# Tuning a minibinder against a DUF3990 protein

The target is a DUF3990 domain-containing protein from Bacillales.

Target sequence: MMESYLFCYHGTIHRDGEAIQKRIDLSKARYRTDFGKGFYVTNNLKQAERWAIGRAKDEMVDGILPSGTVPVVVYFQLDIKKLMSLTTKQFAQPTKEWAEFIFNCRSTGMNNELYHAYDYTTGPLADGRTNILVRKMLKGIISIDEFLDGIKPLHIKNSQMALHTEAAIQCLKIVGVKEIEMD

Starting minibinder: DEEDEEDEEDEEDEEDEDDDDLGSFVILLLAQAIMDAFLELFPEIDREEMISLGIRYIRALLKNEDFRKEFPDVSARELKRAYRRIVRRHLR

Folding the sequences together gives this model.
Amino acid sequence: MMESYLFCYHGTIHRDGEAIQKRIDLSKARYRTDFGKGFYVTNNLKQAERWAIGRAKDEMVDGILPSGTVPVVVYFQLDIKKLMSLTTKQFAQPTKEWAEFIFNCRSTGMNNELYHAYDYTTGPLADGRTNILVRKMLKGIISIDEFLDGIKPLHIKNSQMALHTEAAIQCLKIVGVKEIEMD
Amino acid sequence: DEEDEEDEEDEEDEEDEDDDDLGSFVILLLAQAIMDAFLELFPEIDREEMISLGIRYIRALLKNEDFRKEFPDVSARELKRAYRRIVRRHLR
């Protein structure tokens, strides 16, 4: 039998990686994110490593990592067959529509609400200080075109997928965890 | 126009050597789905034949109204590139 899957990755700290191996808990996910409340993965291992290192640096105290905060990457297989039966919004490029979607997800998330009802969403990662730009656009200080320019990624091939529902989470299978060297 | 495989794909070039970065999730999902469909339909297909047939199928998809409506921002060059790399990796 031929299984259809893609590898994808989640960068975090050791403590959270252990929790993920037991259960991915969507109730703990935050609303103010690019595509809204969900569990986020990337197709780019180096991007996941950067996420992990960034998370670990946020925990660092006086140059020392507290217990359980070393950076790790959780490795997944993504079941394409299951995924294809789910509802989705997909972006291949950092288009105006992608920027509008991010704006709506993040602004709606300010009220602890989800902008959409998709099982999963995917597209380029937003760069820059996205929450600041969302506030400027809400105030009418910048246009949607200026917002797009402000969040457009340098590395367009780096993409993210947000898994918003339990059905989407069931498309993931953990296949490994690896600690990342910070130095 | 039958030489389309020589446009950007013939220049695909050695940058494809980085197998870890084959494209966005959308591109990878589409490319994998196309390869899986051809393997199901033609289990004994060889690598070059699968690449040739898949590239022709991708060209037809990009002209299809329903496909363009669902995937208006999918690059032909990126999808063909990812498809070639996935097939080469799978079939040696």

All structures and outcomes here are computed predictions, untested by experiment.

## 1. L39W

What does the binder substitution L39W do to binding?

Result: Essentially no effect is predicted.

Leu39, in the binder's first helix, has no consistent target contact. Tryptophan reaches the target's Met2, apparently to little benefit, so the starting design stays.

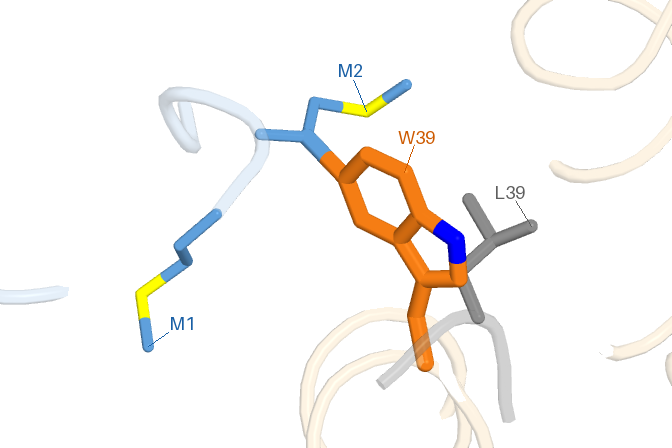
L39W near target Met1 and Met2, with the old side chain gray, the new one orange and target residues blue. Here and below, any dashes link polar atoms that lie close in one sampled model; some don't hold up in repeat predictions, and the text doesn't count them.

## 2. F25L

Is F25L expected to increase affinity?

Result: No; little change is expected.

Binder Phe25 nestles among target Cys8, Val41, Thr42, Asn43, Thr122, Ser159, Gln160 and Met161. Leucine loses Cys8, Val41 and Thr42 but keeps the rest, including a backbone hydrogen bond to Ser159. A smaller hydrophobic group seems adequate, though Phe25 stays.

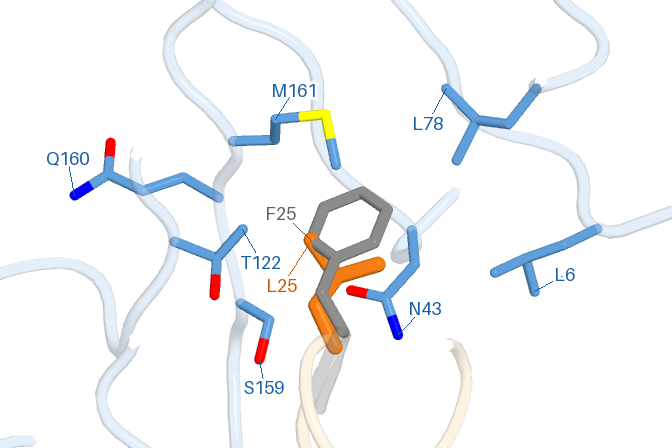
F25L among target residues including Asn43, Thr122, Ser159 and Met161.

## 3. L29K

Does binding go down after L29K?

Result: Yes, predicted binding drops sharply.

Leu29, in the binder's first helix, rests against target Leu6, Ile80 and Leu83. With lysine, no reliable bound arrangement emerges, probably because this greasy patch accommodates a charge poorly.

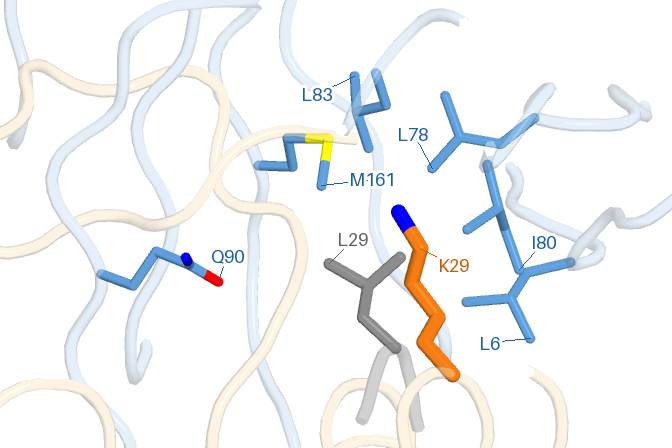
L29K overlaid on the earlier pose, near target Leu6, Ile80 and Leu83.

## 4. F25W, L29K and D73E

What consequence do F25W, L29K and D73E have?

Result: Modelled binding becomes much weaker.

Binder Asp73 normally hydrogen-bonds to the backbone of target Ala92 and Gln93, but this candidate cannot be placed with confidence. L29K was damaging alone, so the effects of the bulkier tryptophan and longer glutamate remain unknown.

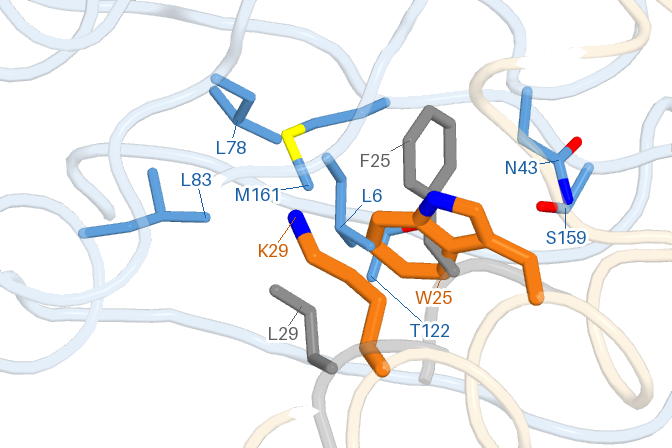
F25W and L29K overlaid on the earlier pose, near target Leu6, Asn43, Leu83 and Met161.

## 5. S24P

What does S24P do to binding?

Result: It improves predicted binding.

Ser24, in a binder loop, only grazes the target, whereas proline settles against target Ala92. Its ring may also steady the backbone just before binder Phe25. Although binder Leu29 loses target Leu83, this becomes the best design so far.

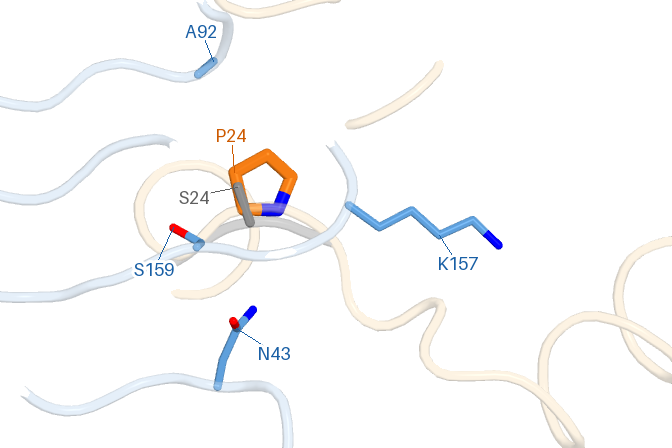
S24P beside target Asn43, Ala92, Lys157 and Ser159.

## 6. D20N, L29I and Q32K

Are D20N, L29I and Q32K expected to increase affinity?

Result: Yes, an increase is expected.

Binder Lys32 hydrogen-bonds to the backbone of target Tyr5, replacing glutamine's bond to Ser4. Position 29 stays hydrophobic but switches from target Leu6 to Ile80, while the previously unengaged position 20 brushes target Asn43 and Asn44. All three substitutions carry forward, their individual contributions unresolved.

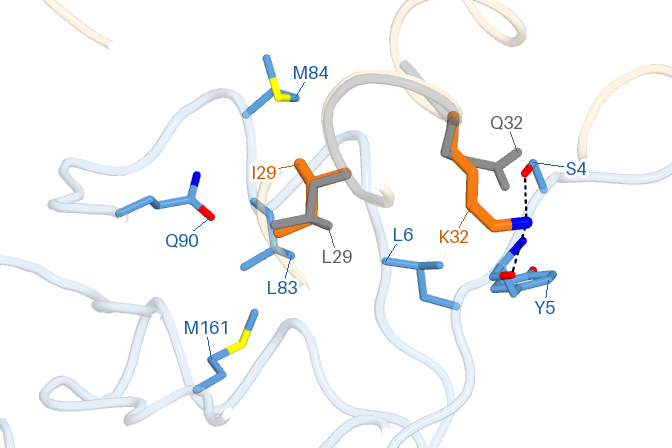
L29I and Q32K near target Ser4, Tyr5, Leu6 and Leu83.

## 7. G23E, P24N and D36F

Does binding fall after G23E, P24N and D36F?

Result: Yes, it is predicted to fall.

In the binder, Glu23 keeps the backbone bond to target Asn43, Asn24 trades packing on target Ala92 for a hydrogen bond, and Phe36 adds target Met2. Binder Arg81 also approaches target Lys157. Charge repulsion or losing proline could contribute, but neither is isolated.

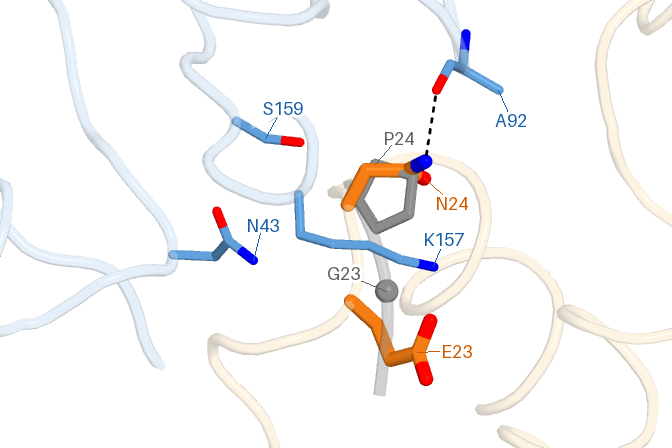
P24N and G23E beside target Asn43, Ala92, Lys157 and Ser159.

## 8. F25H

What consequence does F25H have?

Result: Predicted binding becomes far weaker.

Phenylalanine's extensive contacts give way to a complex with no dependable placement. Since leucine was tolerated earlier, histidine's polarity is a likelier problem than its smaller size.

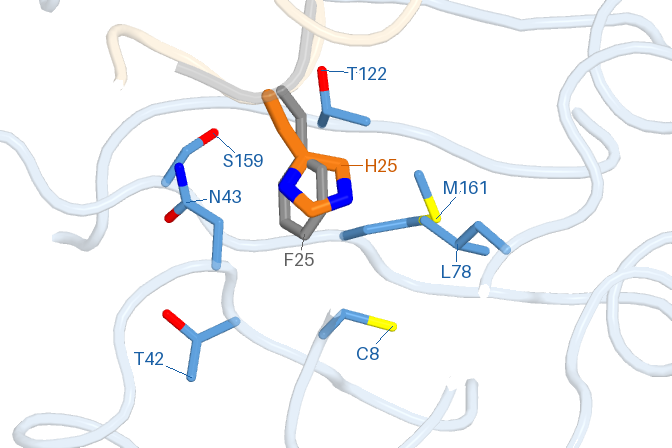
F25H overlaid on the earlier pose, near target Cys8, Leu78, Thr122 and Met161.

## 9. L28I, K32F and V74L

What do L28I, K32F and V74L do to binding?

Result: They impair it in the model.

Binder Ile28 still meets target Leu6, and binder Leu74 still skims target Ala92. Phenylalanine at 32 touches target Ile80 but cannot supply lysine's hydrogen bond to Tyr5. That is a plausible cost, though any of the substitutions could be responsible.

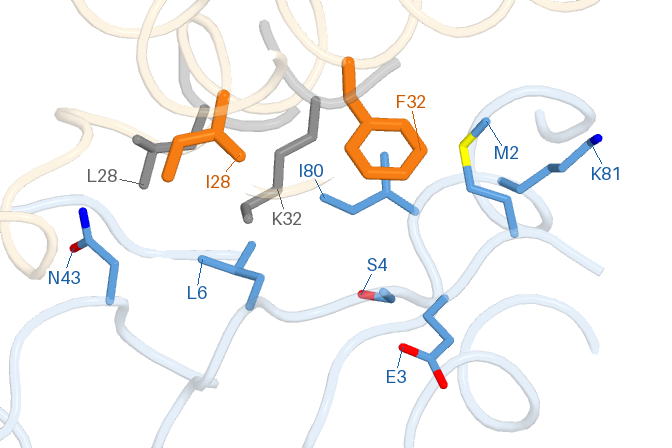
K32F and L28I near target Ser4, Leu6, Asn43 and Ile80.

## 10. F25N, L28A and K32H

Are F25N, L28A and K32H expected to raise affinity?

Result: No; a large decrease is expected.

No convincing complex emerges. Asparagine makes binder position 25 polar, alanine trims a side chain that touched target Leu6, and histidine replaces the lysine bonded to target Tyr5. Each might contribute.

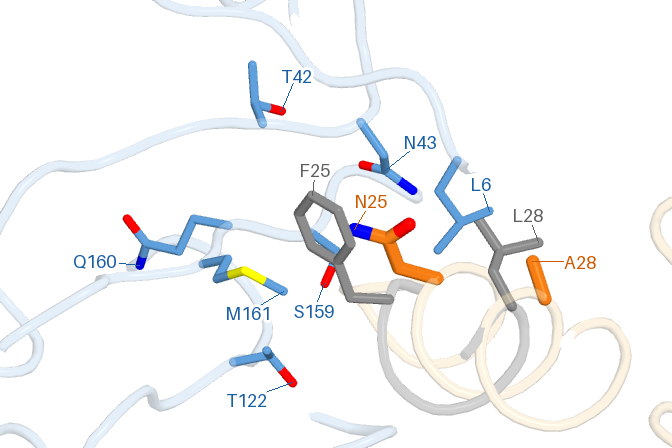
F25N and L28A overlaid on the earlier pose, near target Leu6, Asn43 and Met161.

## 11. V74P

Does binding go down after V74P?

Result: Yes, computed binding falls steeply.

Binder Val74 hardly meets target Ala92, so its contacts do not explain why placement becomes uncertain. Proline may distort the binder loop that presents Asp73.

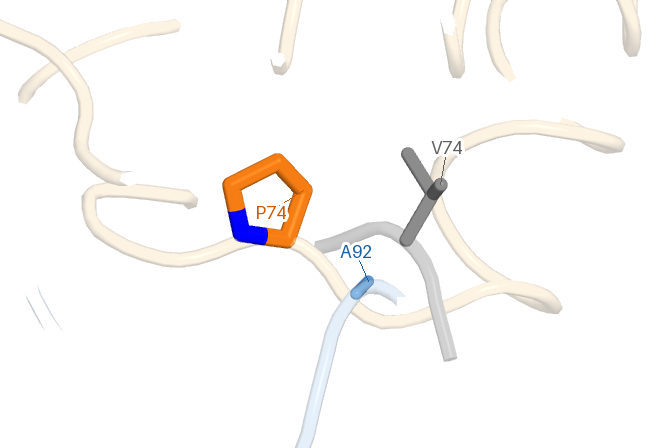
V74P beside target Ala92.

## 12. D36I

What consequence does D36I have?

Result: Predicted binding becomes stronger.

Asp36, in the binder's first helix, touches target Ser4. Isoleucine keeps that contact and adds target Ile80, probably a better partner for a hydrocarbon than for a carboxylate. Binder Glu40 also gains a salt bridge to target Lys81, and binder Asn20 a hydrogen bond to target Phe7's backbone. D36I joins the best design so far.

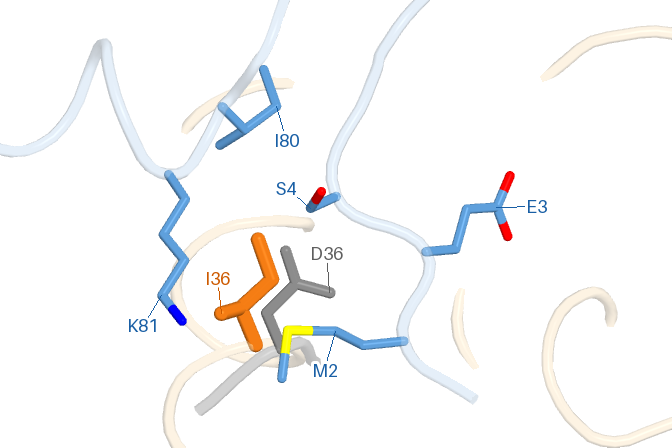
D36I near target Ser4, Ile80 and Lys81.

## 13. V26P

What does V26P do to binding?

Result: Little effect is predicted.

Like valine, proline lies against target Gln90 and Ala92. The opening turn of a helix often tolerates proline, which may apply here. Binder Val26 stays.

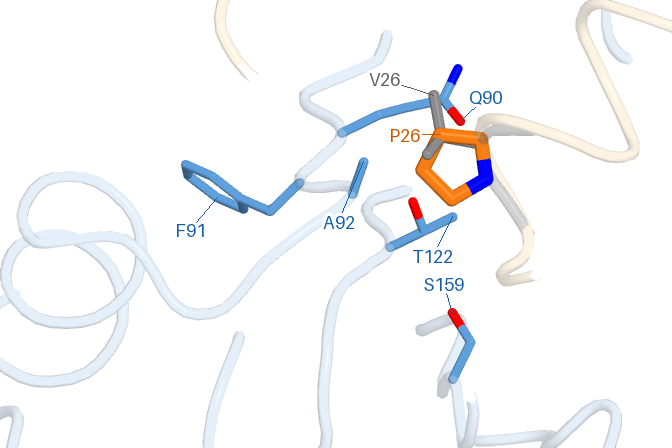
V26P beside target Gln90, Phe91 and Ala92.

## 14. D18E, N20E and P24N

Are D18E, N20E and P24N expected to increase affinity?

Result: No; a decrease is expected.

Binder position 18 remains unengaged. Glutamate at 20 exchanges hydrogen bonds to the target backbone at Phe7 and Asn43 for bonding at Leu45. Binder Asn24 again bonds to target Ala92 but lacks proline's rigidity. Either trade could be costly.

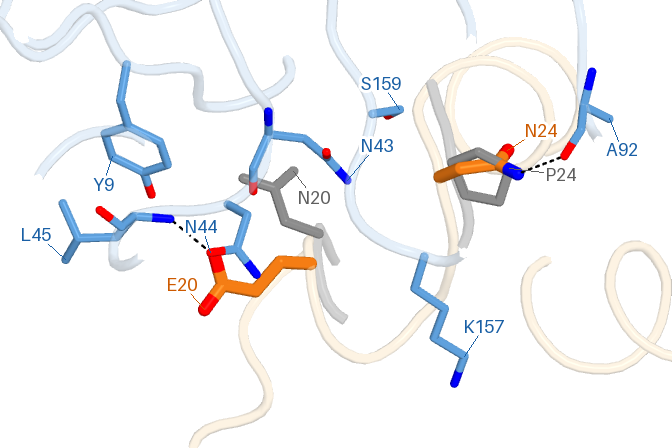
N20E and P24N near target Asn43, Asn44, Leu45 and Ala92.

## 15. S75L

Does binding fall after S75L?

Result: Yes, a large fall is predicted.

Binder Ser75 makes no lasting contact. Leucine reaches target Ala92 and Gln93, but the binder shifts and its Asp73 loses the hydrogen bond to Ala92's backbone. The new packing seems to displace more useful interactions.

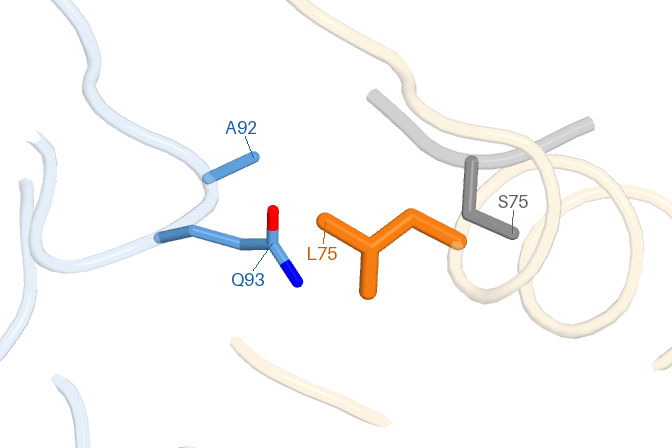
S75L beside target Ala92 and Gln93.

## 16. R47K

What consequence does R47K have?

Result: Predicted binding is about unchanged.

This substitution in the binder's second helix preserves the positive charge, and neither side chain consistently reaches the target. It is not kept.

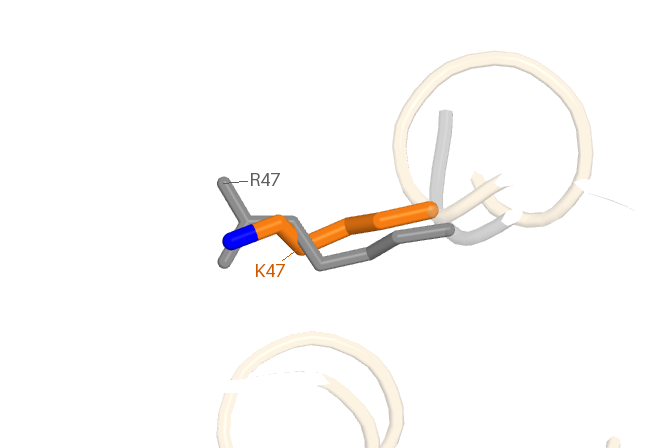
R47K, with no target residue near enough to draw.

## 17. G23F, A33L and E40L

What do G23F, A33L and E40L do to binding?

Result: Together, they have little predicted effect.

Binder Phe23 retains the backbone bond to target Asn43. Leucine at 33 adds target Ile80 alongside Met84, while leucine at 40 forfeits the salt bridge to target Lys81. Gains and losses may cancel, and none carries forward.

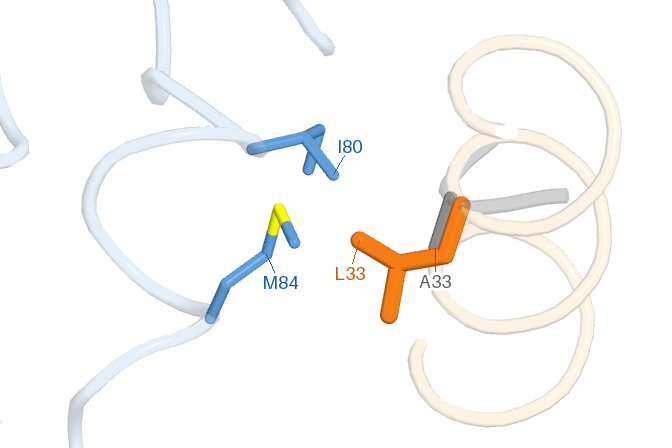
A33L beside target Ile80 and Met84.

## 18. N20I, F25Y and D73L

Are N20I, F25Y and D73L expected to raise affinity?

Result: No; a large decrease is expected.

Binder positions 20 and 73 turn nonpolar and lose their hydrogen bonds to the target backbone. Tyrosine at 25 bonds to target Asn43's backbone but loses Cys8 and Val41. The binder also shifts, its Leu28 and Lys32 leaving target Leu6. No single substitution can be blamed.

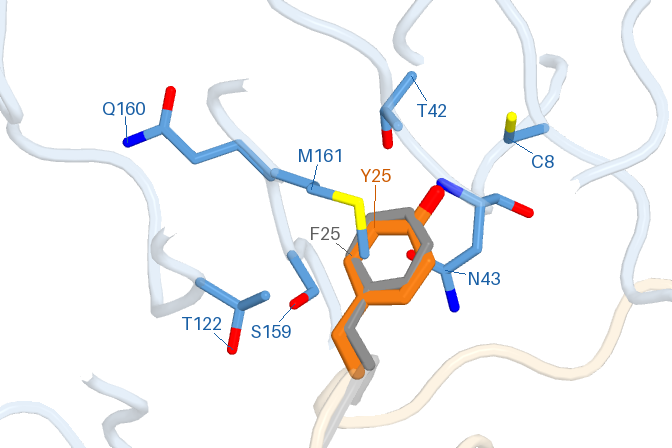
F25Y among target residues including Cys8, Asn43, Thr122 and Met161.

## The best design

The best design overall is candidate 12, combining D20N, S24P, L29I, Q32K and D36I. It is predicted to bind far better than the start, with a confidently modelled interface.

Final sequence: DEEDEEDEEDEEDEEDEDDNDLGPFVILILAKAIMIAFLELFPEIDREEMISLGIRYIRALLKNEDFRKEFPDVSARELKRAYRRIVRRHLR

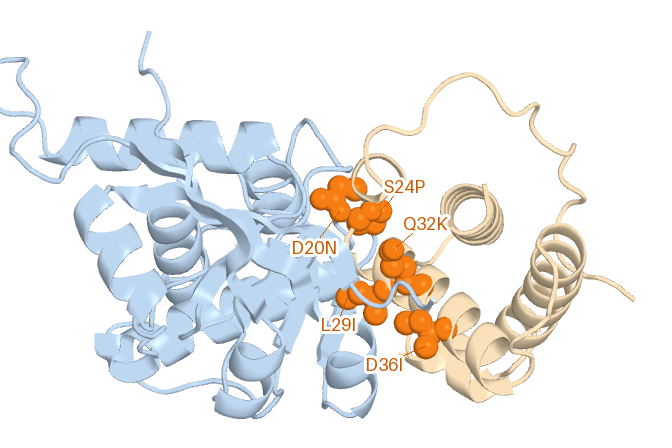
The final complex, with the target pale blue, the binder pale orange and side chains that differ from the start as orange spheres.

## What this target wants

The predictions favor a hydrophobic face on the binder's first helix. Position 25 takes phenylalanine or leucine against target Thr122 and Met161. Binder Leu28, Ile29, Ala33 and Ile36 cover target Leu6, Leu83, Met84 and Ile80, and proline is favored at 24, just before the helix.

Around that face, the favored design uses polar side chains to hold the target's backbone: binder Asn20 at target Phe7 and Asn43, binder Lys32 at target Tyr5, and binder Asp73 at target Ala92 and Gln93. These positions were only changed in combinations, so their individual importance is less certain.

The predictions argue against histidine at binder position 25, lysine at 29, proline at 74 and leucine at 75. They do not reward extra contact for its own sake, particularly when it disturbs existing hydrogen bonds.